# Fitting a nanobody to a greasy patch with charged edges on a crustacean fatty acid-binding protein

The difficulty here is a mixed surface. The target is fatty acid-binding protein 1 from Eumalacostraca (the chain shown may be one domain of it). The patch facing the binder is largely hydrophobic, interrupted by glycines that expose bare backbone, and has charges of both signs close by. A nanobody has to cover the oily part without crowding it, and without leaving its own charges facing like charges.

Target: MSIAGKYVLSGNEKYADWLSAVGIPADLAAKLEAAKPSLDVTQSGNDIVIKTTAGDKNFTNTITLGKESQATLPGGIEYTVKLTLSGTTLNGTWDFGGKTGTATVEFTADGVTQTMIYNNIASKRIYSRQ

Starting nanobody: QVQLQESGGGLVQAGGSLRLSCAASEHLIFVKSVGWFRQAPGKEREFVAAIRWKDDSTYYADSVKGRFTISRDNAKRTQYLQMSSLKPEDTAVYYCAALFLSDNPTDDDEYDYWGQGTQVTVSS

Computed backbone of the complex, before any changes:
Amino acid sequence: MSIAGKYVLSGNEKYADWLSAVGIPADLAAKLEAAKPSLDVTQSGNDIVIKTTAGDKNFTNTITLGKESQATLPGGIEYTVKLTLSGTTLNGTWDFGGKTGTATVEFTADGVTQTMIYNNIASKRIYSRQ
Amino acid sequence: QVQLQESGGGLVQAGGSLRLSCAASEHLIFVKSVGWFRQAPGKEREFVAAIRWKDDSTYYADSVKGRFTISRDNAKRTQYLQMSSLKPEDTAVYYCAALFLSDNPTDDDEYDYWGQGTQVTVSS
Repeated sequence: MSIAGKYVLSGNEKYADWLSAVGIPADLAAKLEAAKPSLDVTQSGNDIVIKTTAGDKNFTNTITLGKESQATLPGGIEYTVKLTLSGTTLNGTWDFGGKTGTATVEFTADGVTQTMIYNNIASKRIYSRQ
Repeated sequence: QVQLQESGGGLVQAGGSLRLSCAASEHLIFVKSVGWFRQAPGKEREFVAAIRWKDDSTYYADSVKGRFTISRDNAKRTQYLQMSSLKPEDTAVYYCAALFLSDNPTDDDEYDYWGQGTQVTVSS
């Protein structure tokens, strides 16, 4: 199974809580949690290219395995990640305004689960494969 | 909830100076830009100045270039608008604003949070 594919957000768990904990104002965190982005993921060697569409916004991130790379929240807010790939699971860390935690992105036949952990908050973004 | 509070407005003679301050809540750490807008009676609100969080790039309306300077102090979570060589046409309510979700710092419709405004009156 390839990680390449098209995905659409189907669920969240504690994402607004995580956004608030990392410093996003609570009313913006709720607005960002309500967004339903779709992803177009391709891989070329050590580069994973993720094209995101959310409403009238679109953006592209290139995750270079083993290196610090730019990521983007819904709404266009930028942060950094450093991820490695084991099988079809990305593992590593995120850095968001000087706060840091763990990131896991698990690709399956059914979709993608992104888990972002900060302190005692384990947030999830769950995407269905199209 | 984000709150912005302006201070430093008042009455000043033409040619004088004022410094406006905008104090922000502790939740502005991911702001993209902070800016100042102004509205005179009977006119539309207009852009004055903005500073980008990431690299301190500044933007100014043509009508204030060379006279106004925007700056920020991240440790105090405060931004400033230094106004010099003030003219009667600078008379307006000045609003500070914070932009989180857009890359267009000069468009007032894109700003997410606004202060209540501070009156600046420049007498001839």

Numbering is sequential along each chain. The structures, and every gain, loss or tie below, are computational estimates, not measurements.

In the starting model, the binder's F30 (CDR1) lay against the target's V22, G23, I24, I77, F96 and G97. From CDR3, F100 covered P25 and L28, L101 sat among L28, G75 and I77, and Y113 reached D27 and L28. K54 (CDR2) paired with the target's E78, K32 (CDR1) hydrogen-bonded to the backbone of G76, and framework V2 touched P25.

## The CDR1 phenylalanine and the CDR3 tyrosine

The first candidate carried F30→W + Y113→E. F30 had the broad hydrophobic contact just described, while Y113 hydrogen-bonded to the target's D27 and rested on D27 and L28. It ranked far worse than the starting design, which stayed the reference. The model gave no trustworthy placement for either new side chain. One likely problem is charge: a glutamate at 113 would bring a second negative group towards D27.

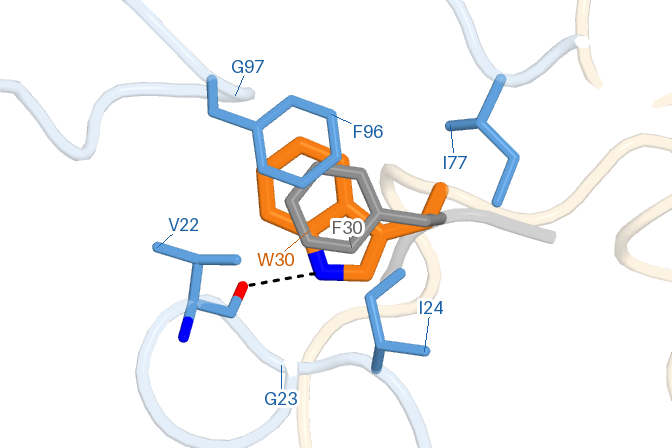
F30→W in close-up, with the old side chain in gray, the new one in orange and target residues V22, G23, I24, I77, F96 and G97 in blue. The close-ups each come from a single predicted structure, whose polar contacts are dashed; some don't hold up in repeat predictions, and the text doesn't count them.

The next candidate kept the tryptophan but changed its partner: F30→W + Y113→T, replacing the same two sets of contacts. Predicted affinity again decreased by a large margin, and the binding pose was again unreliable. Threonine removes the charge objection, so charge at 113 cannot be the whole story. The extra bulk of tryptophan may be a shared problem, though neither candidate isolates it.

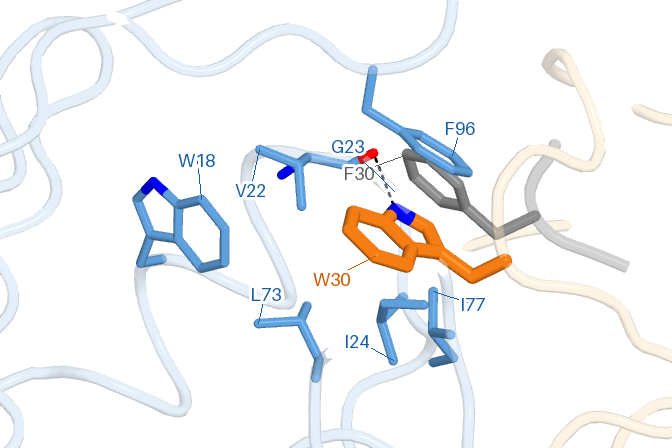
F30→W in close-up, with target residues W18, V22, G23, I24, L73, I77 and F96.

## The CDR3 contact with P25 and L28

F100→L was a single substitution at the residue covering the target's P25 and L28. The result was a predicted loss, and the starting design remained the best design so far. No dependable contacts could be read for L100. Leucine is still hydrophobic, so the missing aromatic ring is the likelier cause.

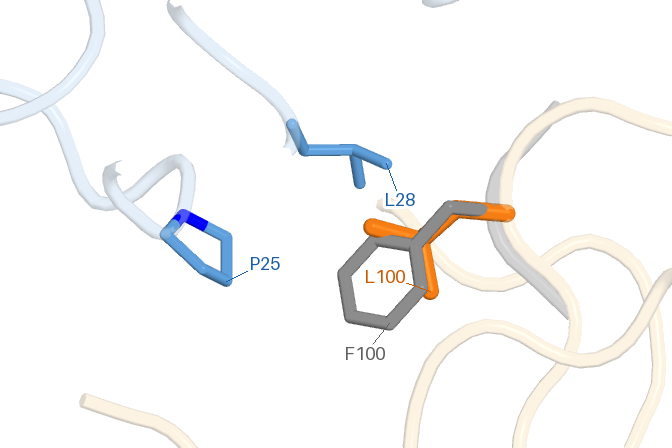
F100→L in close-up, with target residues P25 and L28.

F30→L + L101→N came next. F30 had its wide contact around I24 and F96; L101 touched L28, G75 and I77 with its side chain, while its backbone hydrogen-bonded to K57. This candidate ranked far worse and was dropped, with neither new residue placed reliably. A polar asparagine among hydrophobic neighbors probably hurt, but the two effects cannot be separated.

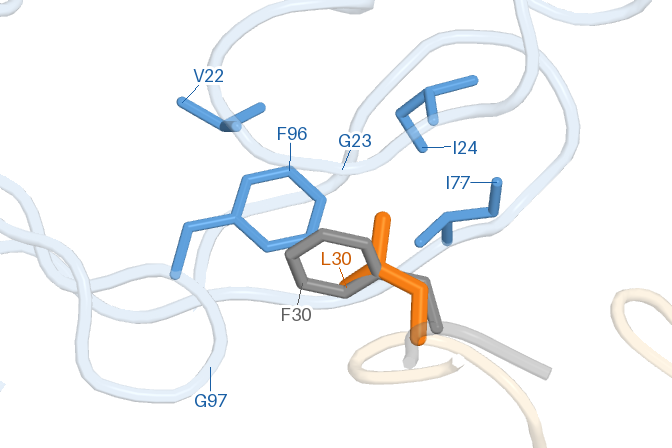
F30→L in close-up, with target residues V22, G23, I24, I77, F96 and G97.

Another candidate combined H27→F + K32→D + F100→Y. H27 had no steady contact with the target, K32 hydrogen-bonded to the backbone of G76, and F100 covered P25 and L28. Predicted affinity decreased, so none of the three was kept. The new interface was too uncertain to interpret; losing the lysine's hydrogen bond is one plausible cost.

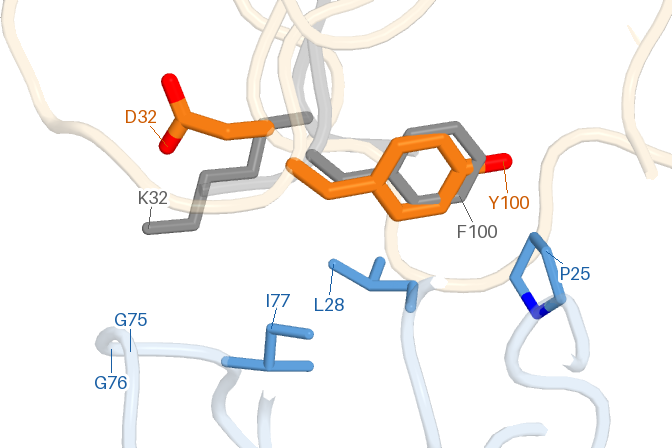
F100→Y and K32→D in close-up, with target residues P25, L28, G75, G76 and I77.

I29→F + Y113→F followed. I29 only grazed V22, while Y113 had its hydrogen bond to D27 and its contact with L28. The pair ranked worse than the best design so far and was set aside. Its pose was not well defined either. A larger side chain at 29 may have crowded the site, but this is a guess.

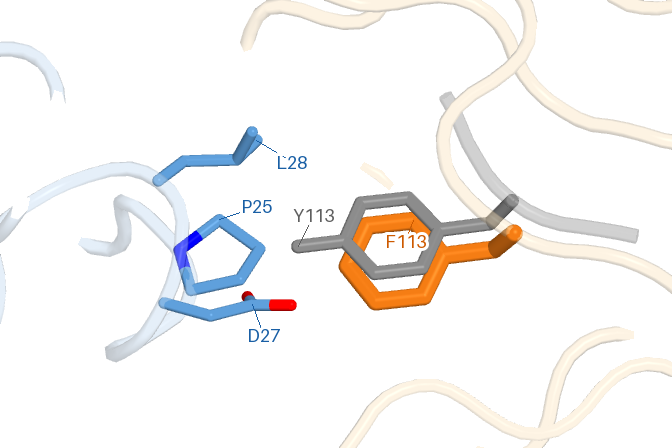
Y113→F in close-up, with target residues P25, D27 and L28.

K54→R + L101→F + Y113→R altered three contact residues: K54 in its salt bridge with E78, L101 among L28, G75 and I77, and Y113 beside D27. The predicted loss was large, and the starting design stood. Without a firm pose, blame cannot be assigned. Both arginines could in principle pair with nearby acids, so the bulkier phenylalanine at 101 is a reasonable suspect.

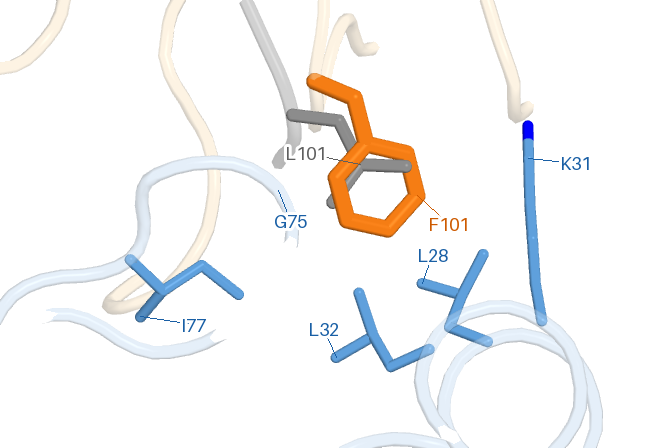
L101→F in close-up, with target residues L28, K31, L32, G75 and I77.

V31→A + F100→Y + D112→E paired two residues without steady target contacts, V31 and D112, with F100 on P25 and L28. This one ranked better, and all three substitutions were carried forward. Y100 kept the same two neighbors, and A31 and E112 still made no steady contact. The contacts therefore do not explain the gain, nor show which substitution produced it.

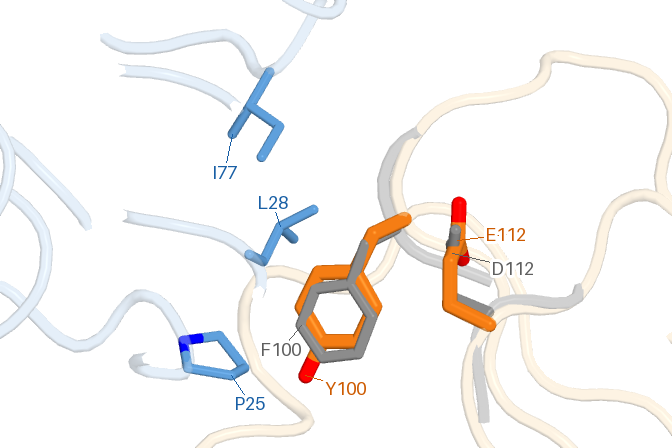
F100→Y and D112→E in close-up, with target residues P25, L28 and I77.

## CDR1 and its neighbors in CDR2 and CDR3

From this new reference, a candidate tried F30→W + K54→E. F30 was touching V22, G23, I24, F96 and G97, and K54 was paired with E78. It ranked worse, leaving the reference unchanged. This time the tryptophan was placed: its side chain hydrogen-bonded to the backbone of V22 and touched G23, I24, I77, F96 and G97. E54 had no steady contact, and since it carries the same charge as E78, the lost salt bridge probably contributed.

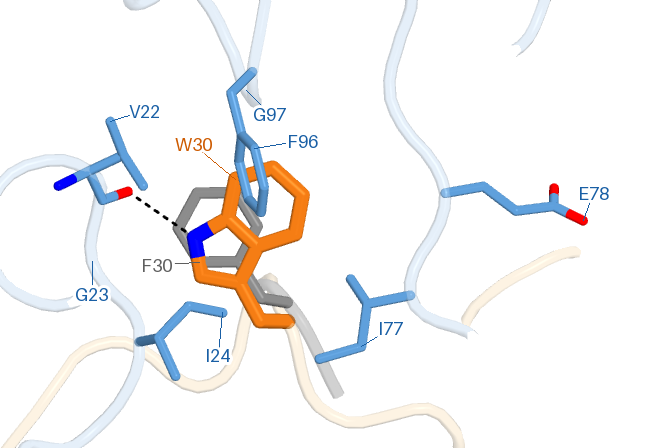
F30→W in close-up, with target residues V22, G23, I24, I77, E78, F96 and G97.

I29→A trimmed a CDR1 side chain that had no steady target contact in this model. Predicted affinity was about unchanged, and the substitution was not adopted. A29 made no steady contact either, which fits the flat result.

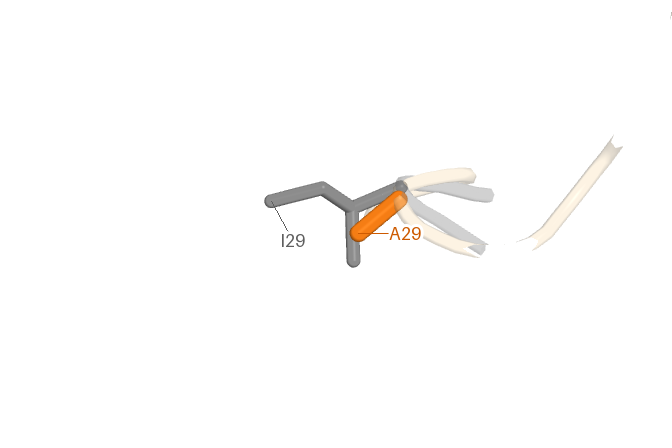
I29→A in close-up, with no target residue near enough to be drawn.

Y113→L replaced a tyrosine that touched P25 and D27 and hydrogen-bonded to D27. It came out level with the best design so far and was not kept. L113 retained P25 but lost D27. Elsewhere, E26 formed a salt bridge with the target's K99 and E112 reached L28, while F30 left G23 and K54 lost E78. These gains and losses may roughly have cancelled.

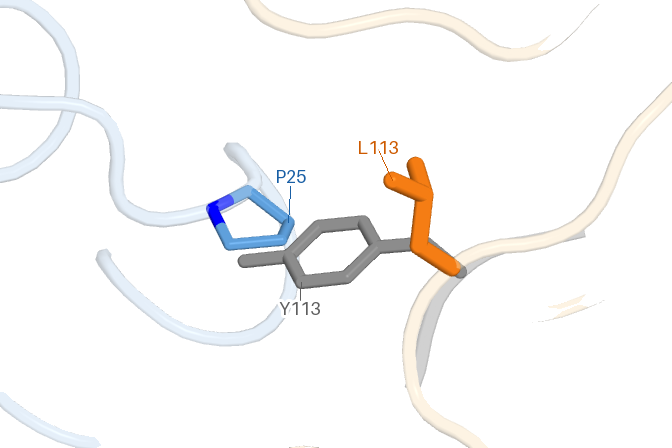
Y113→L in close-up, with the old binder laid onto the new pose and target residue P25 drawn.

H27→E put a negative charge at a CDR1 position with no steady target contact. The ranking hardly moved, so the histidine stayed. E27 had no steady contact of its own, though L101 now touched L32, and K32 no longer sat near the like-charged K57. Easing that repulsion brought no visible benefit here.

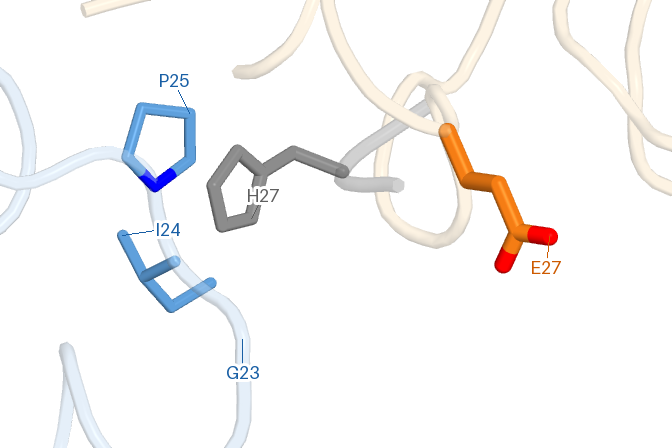
H27→E in close-up, with target residues G23, I24 and P25.

## Position 30 and the loops around it

F30→G removed the whole side chain that had rested on V22, G23, I24, F96 and G97. The outcome was a predicted gain, and G30 was carried forward. The glycine only brushed I24, I77 and F96, while the neighboring I29 moved onto G23 and F96. K32 also moved away from K57. A likely reading is that the large ring had held CDR1 in a less favorable arrangement.

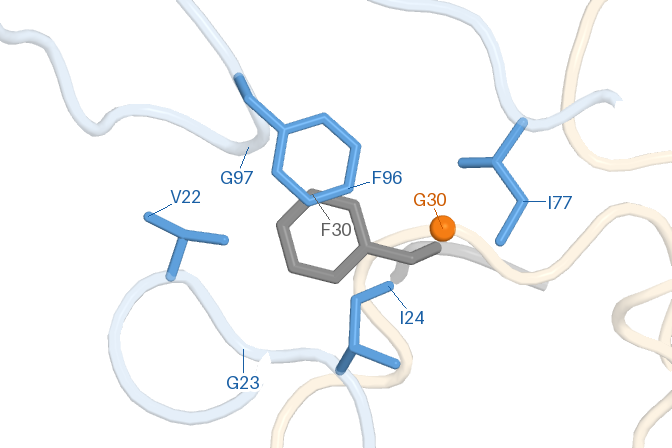
F30→G in close-up, with target residues V22, G23, I24, I77, F96 and G97.

G30→F + S33→A + L99→D restored the phenylalanine in place of that lightly touching glycine, and changed two residues without steady target contacts. The candidate ranked worse and was not kept. F30 regained G23, I24, I77, F96 and G97, but I29 lost G23 and F96. More contact at position 30 did not bring a better ranking, though the other two substitutions may share the blame.

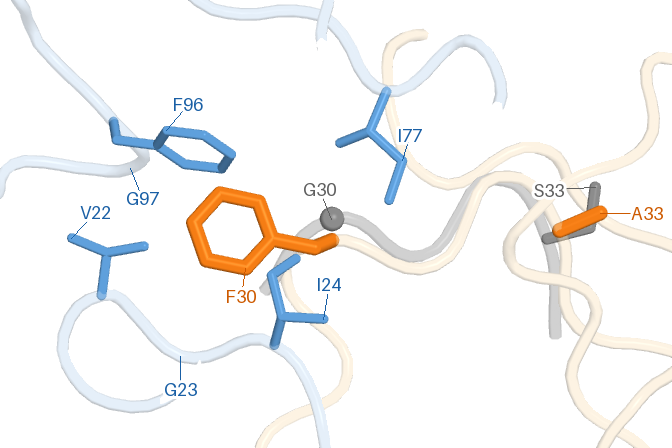
G30→F and S33→A in close-up, with target residues V22, G23, I24, I77, F96 and G97.

I29→A + Y113→L then combined two substitutions already seen singly. I29 now lay on G23, F96 and G97; Y113 touched P25 and D27, with its hydrogen bond to D27. Together they ranked better and were both carried forward. A29 kept F96, and L113 kept P25. E26 paired with K99, H27 reached G97 and E112 touched L28, while K54 lost E78. Each had been neutral alone when F30 was present, so the smaller residue at 30 may matter to the gain.

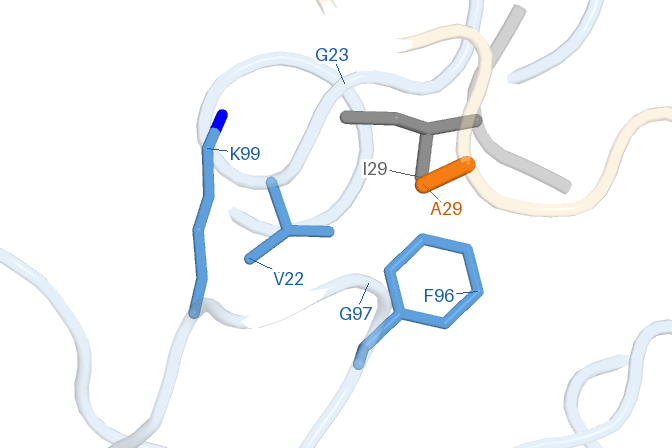
I29→A in close-up, with target residues V22, G23, F96, G97 and K99.

G30→D + Y100→F + L101→N changed the lightly touching glycine, a tyrosine on P25, L28 and I77, and a leucine on L28, G75 and I77. Predicted affinity fell sharply, and the best design so far was retained. The interface could not be modelled with confidence. Introducing polar groups at 30 and 101, beside hydrophobic residues, is a plausible cause.

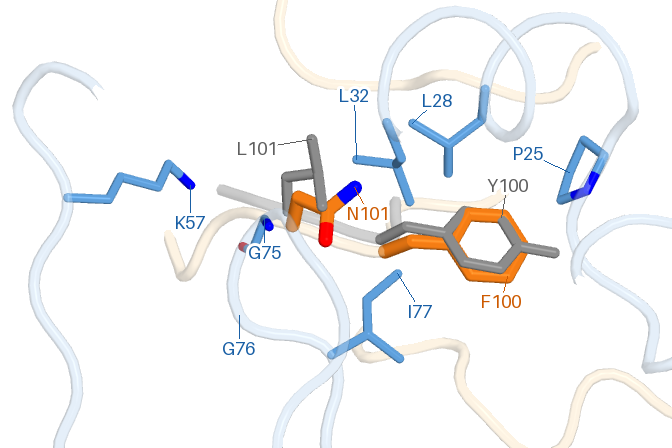
L101→N and Y100→F in close-up, with the variant laid onto the earlier design's pose and target residues P25, L28, L32, K57, G75, G76 and I77.

The overall best was therefore the design with A29, G30, A31, Y100, E112 and L113, which ranked far better than the starting nanobody.

Final nanobody: QVQLQESGGGLVQAGGSLRLSCAASEHLAGAKSVGWFRQAPGKEREFVAAIRWKDDSTYYADSVKGRFTISRDNAKRTQYLQMSSLKPEDTAVYYCAALYLSDNPTDDDEYELWGQGTQVTVSS

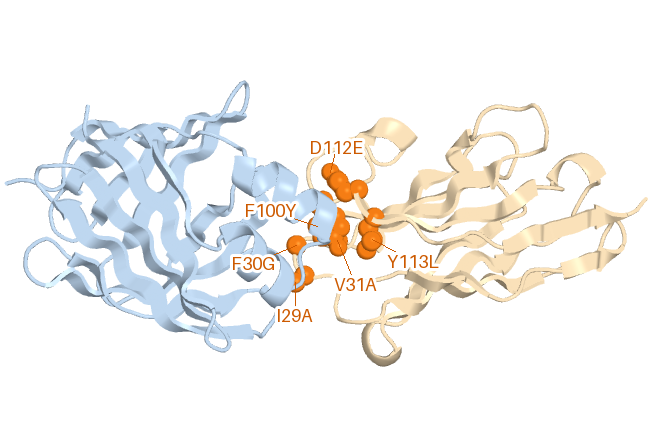
The whole final complex, with the target in pale blue, the binder in pale orange and the side chains that differ from the start as orange spheres.

## What this site wants from a binder

The predictions favored a hydrophobic CDR3 core. Position 100 seemed to want an aromatic residue: leucine alone ranked worse, while tyrosine belonged to a winning combination and covered P25, L28 and I77 in the final model. Leucine at 101 sat among L28, G75 and I77. Asparagine and phenylalanine there appeared only in losing combinations, so keeping leucine is the cautious choice.

CDR1 favored small residues. Glycine at 30 gave a predicted gain by itself, whereas tryptophan, leucine, aspartate and a returned phenylalanine all appeared in combinations that lost. Alanine at 29 was neutral alone and helpful alongside L113, which held P25 without needing D27.

At the edges, E26 suited the target's K99, and framework Q1 and V2 added contacts to A26 and P25. The K54 salt bridge with E78 was absent from the final model, so it looked dispensable. The main things to avoid were bulk at position 30, polar groups in the CDR3 core, and acidic residues facing D27 or E78, the last two with less certainty because those substitutions were never tested alone.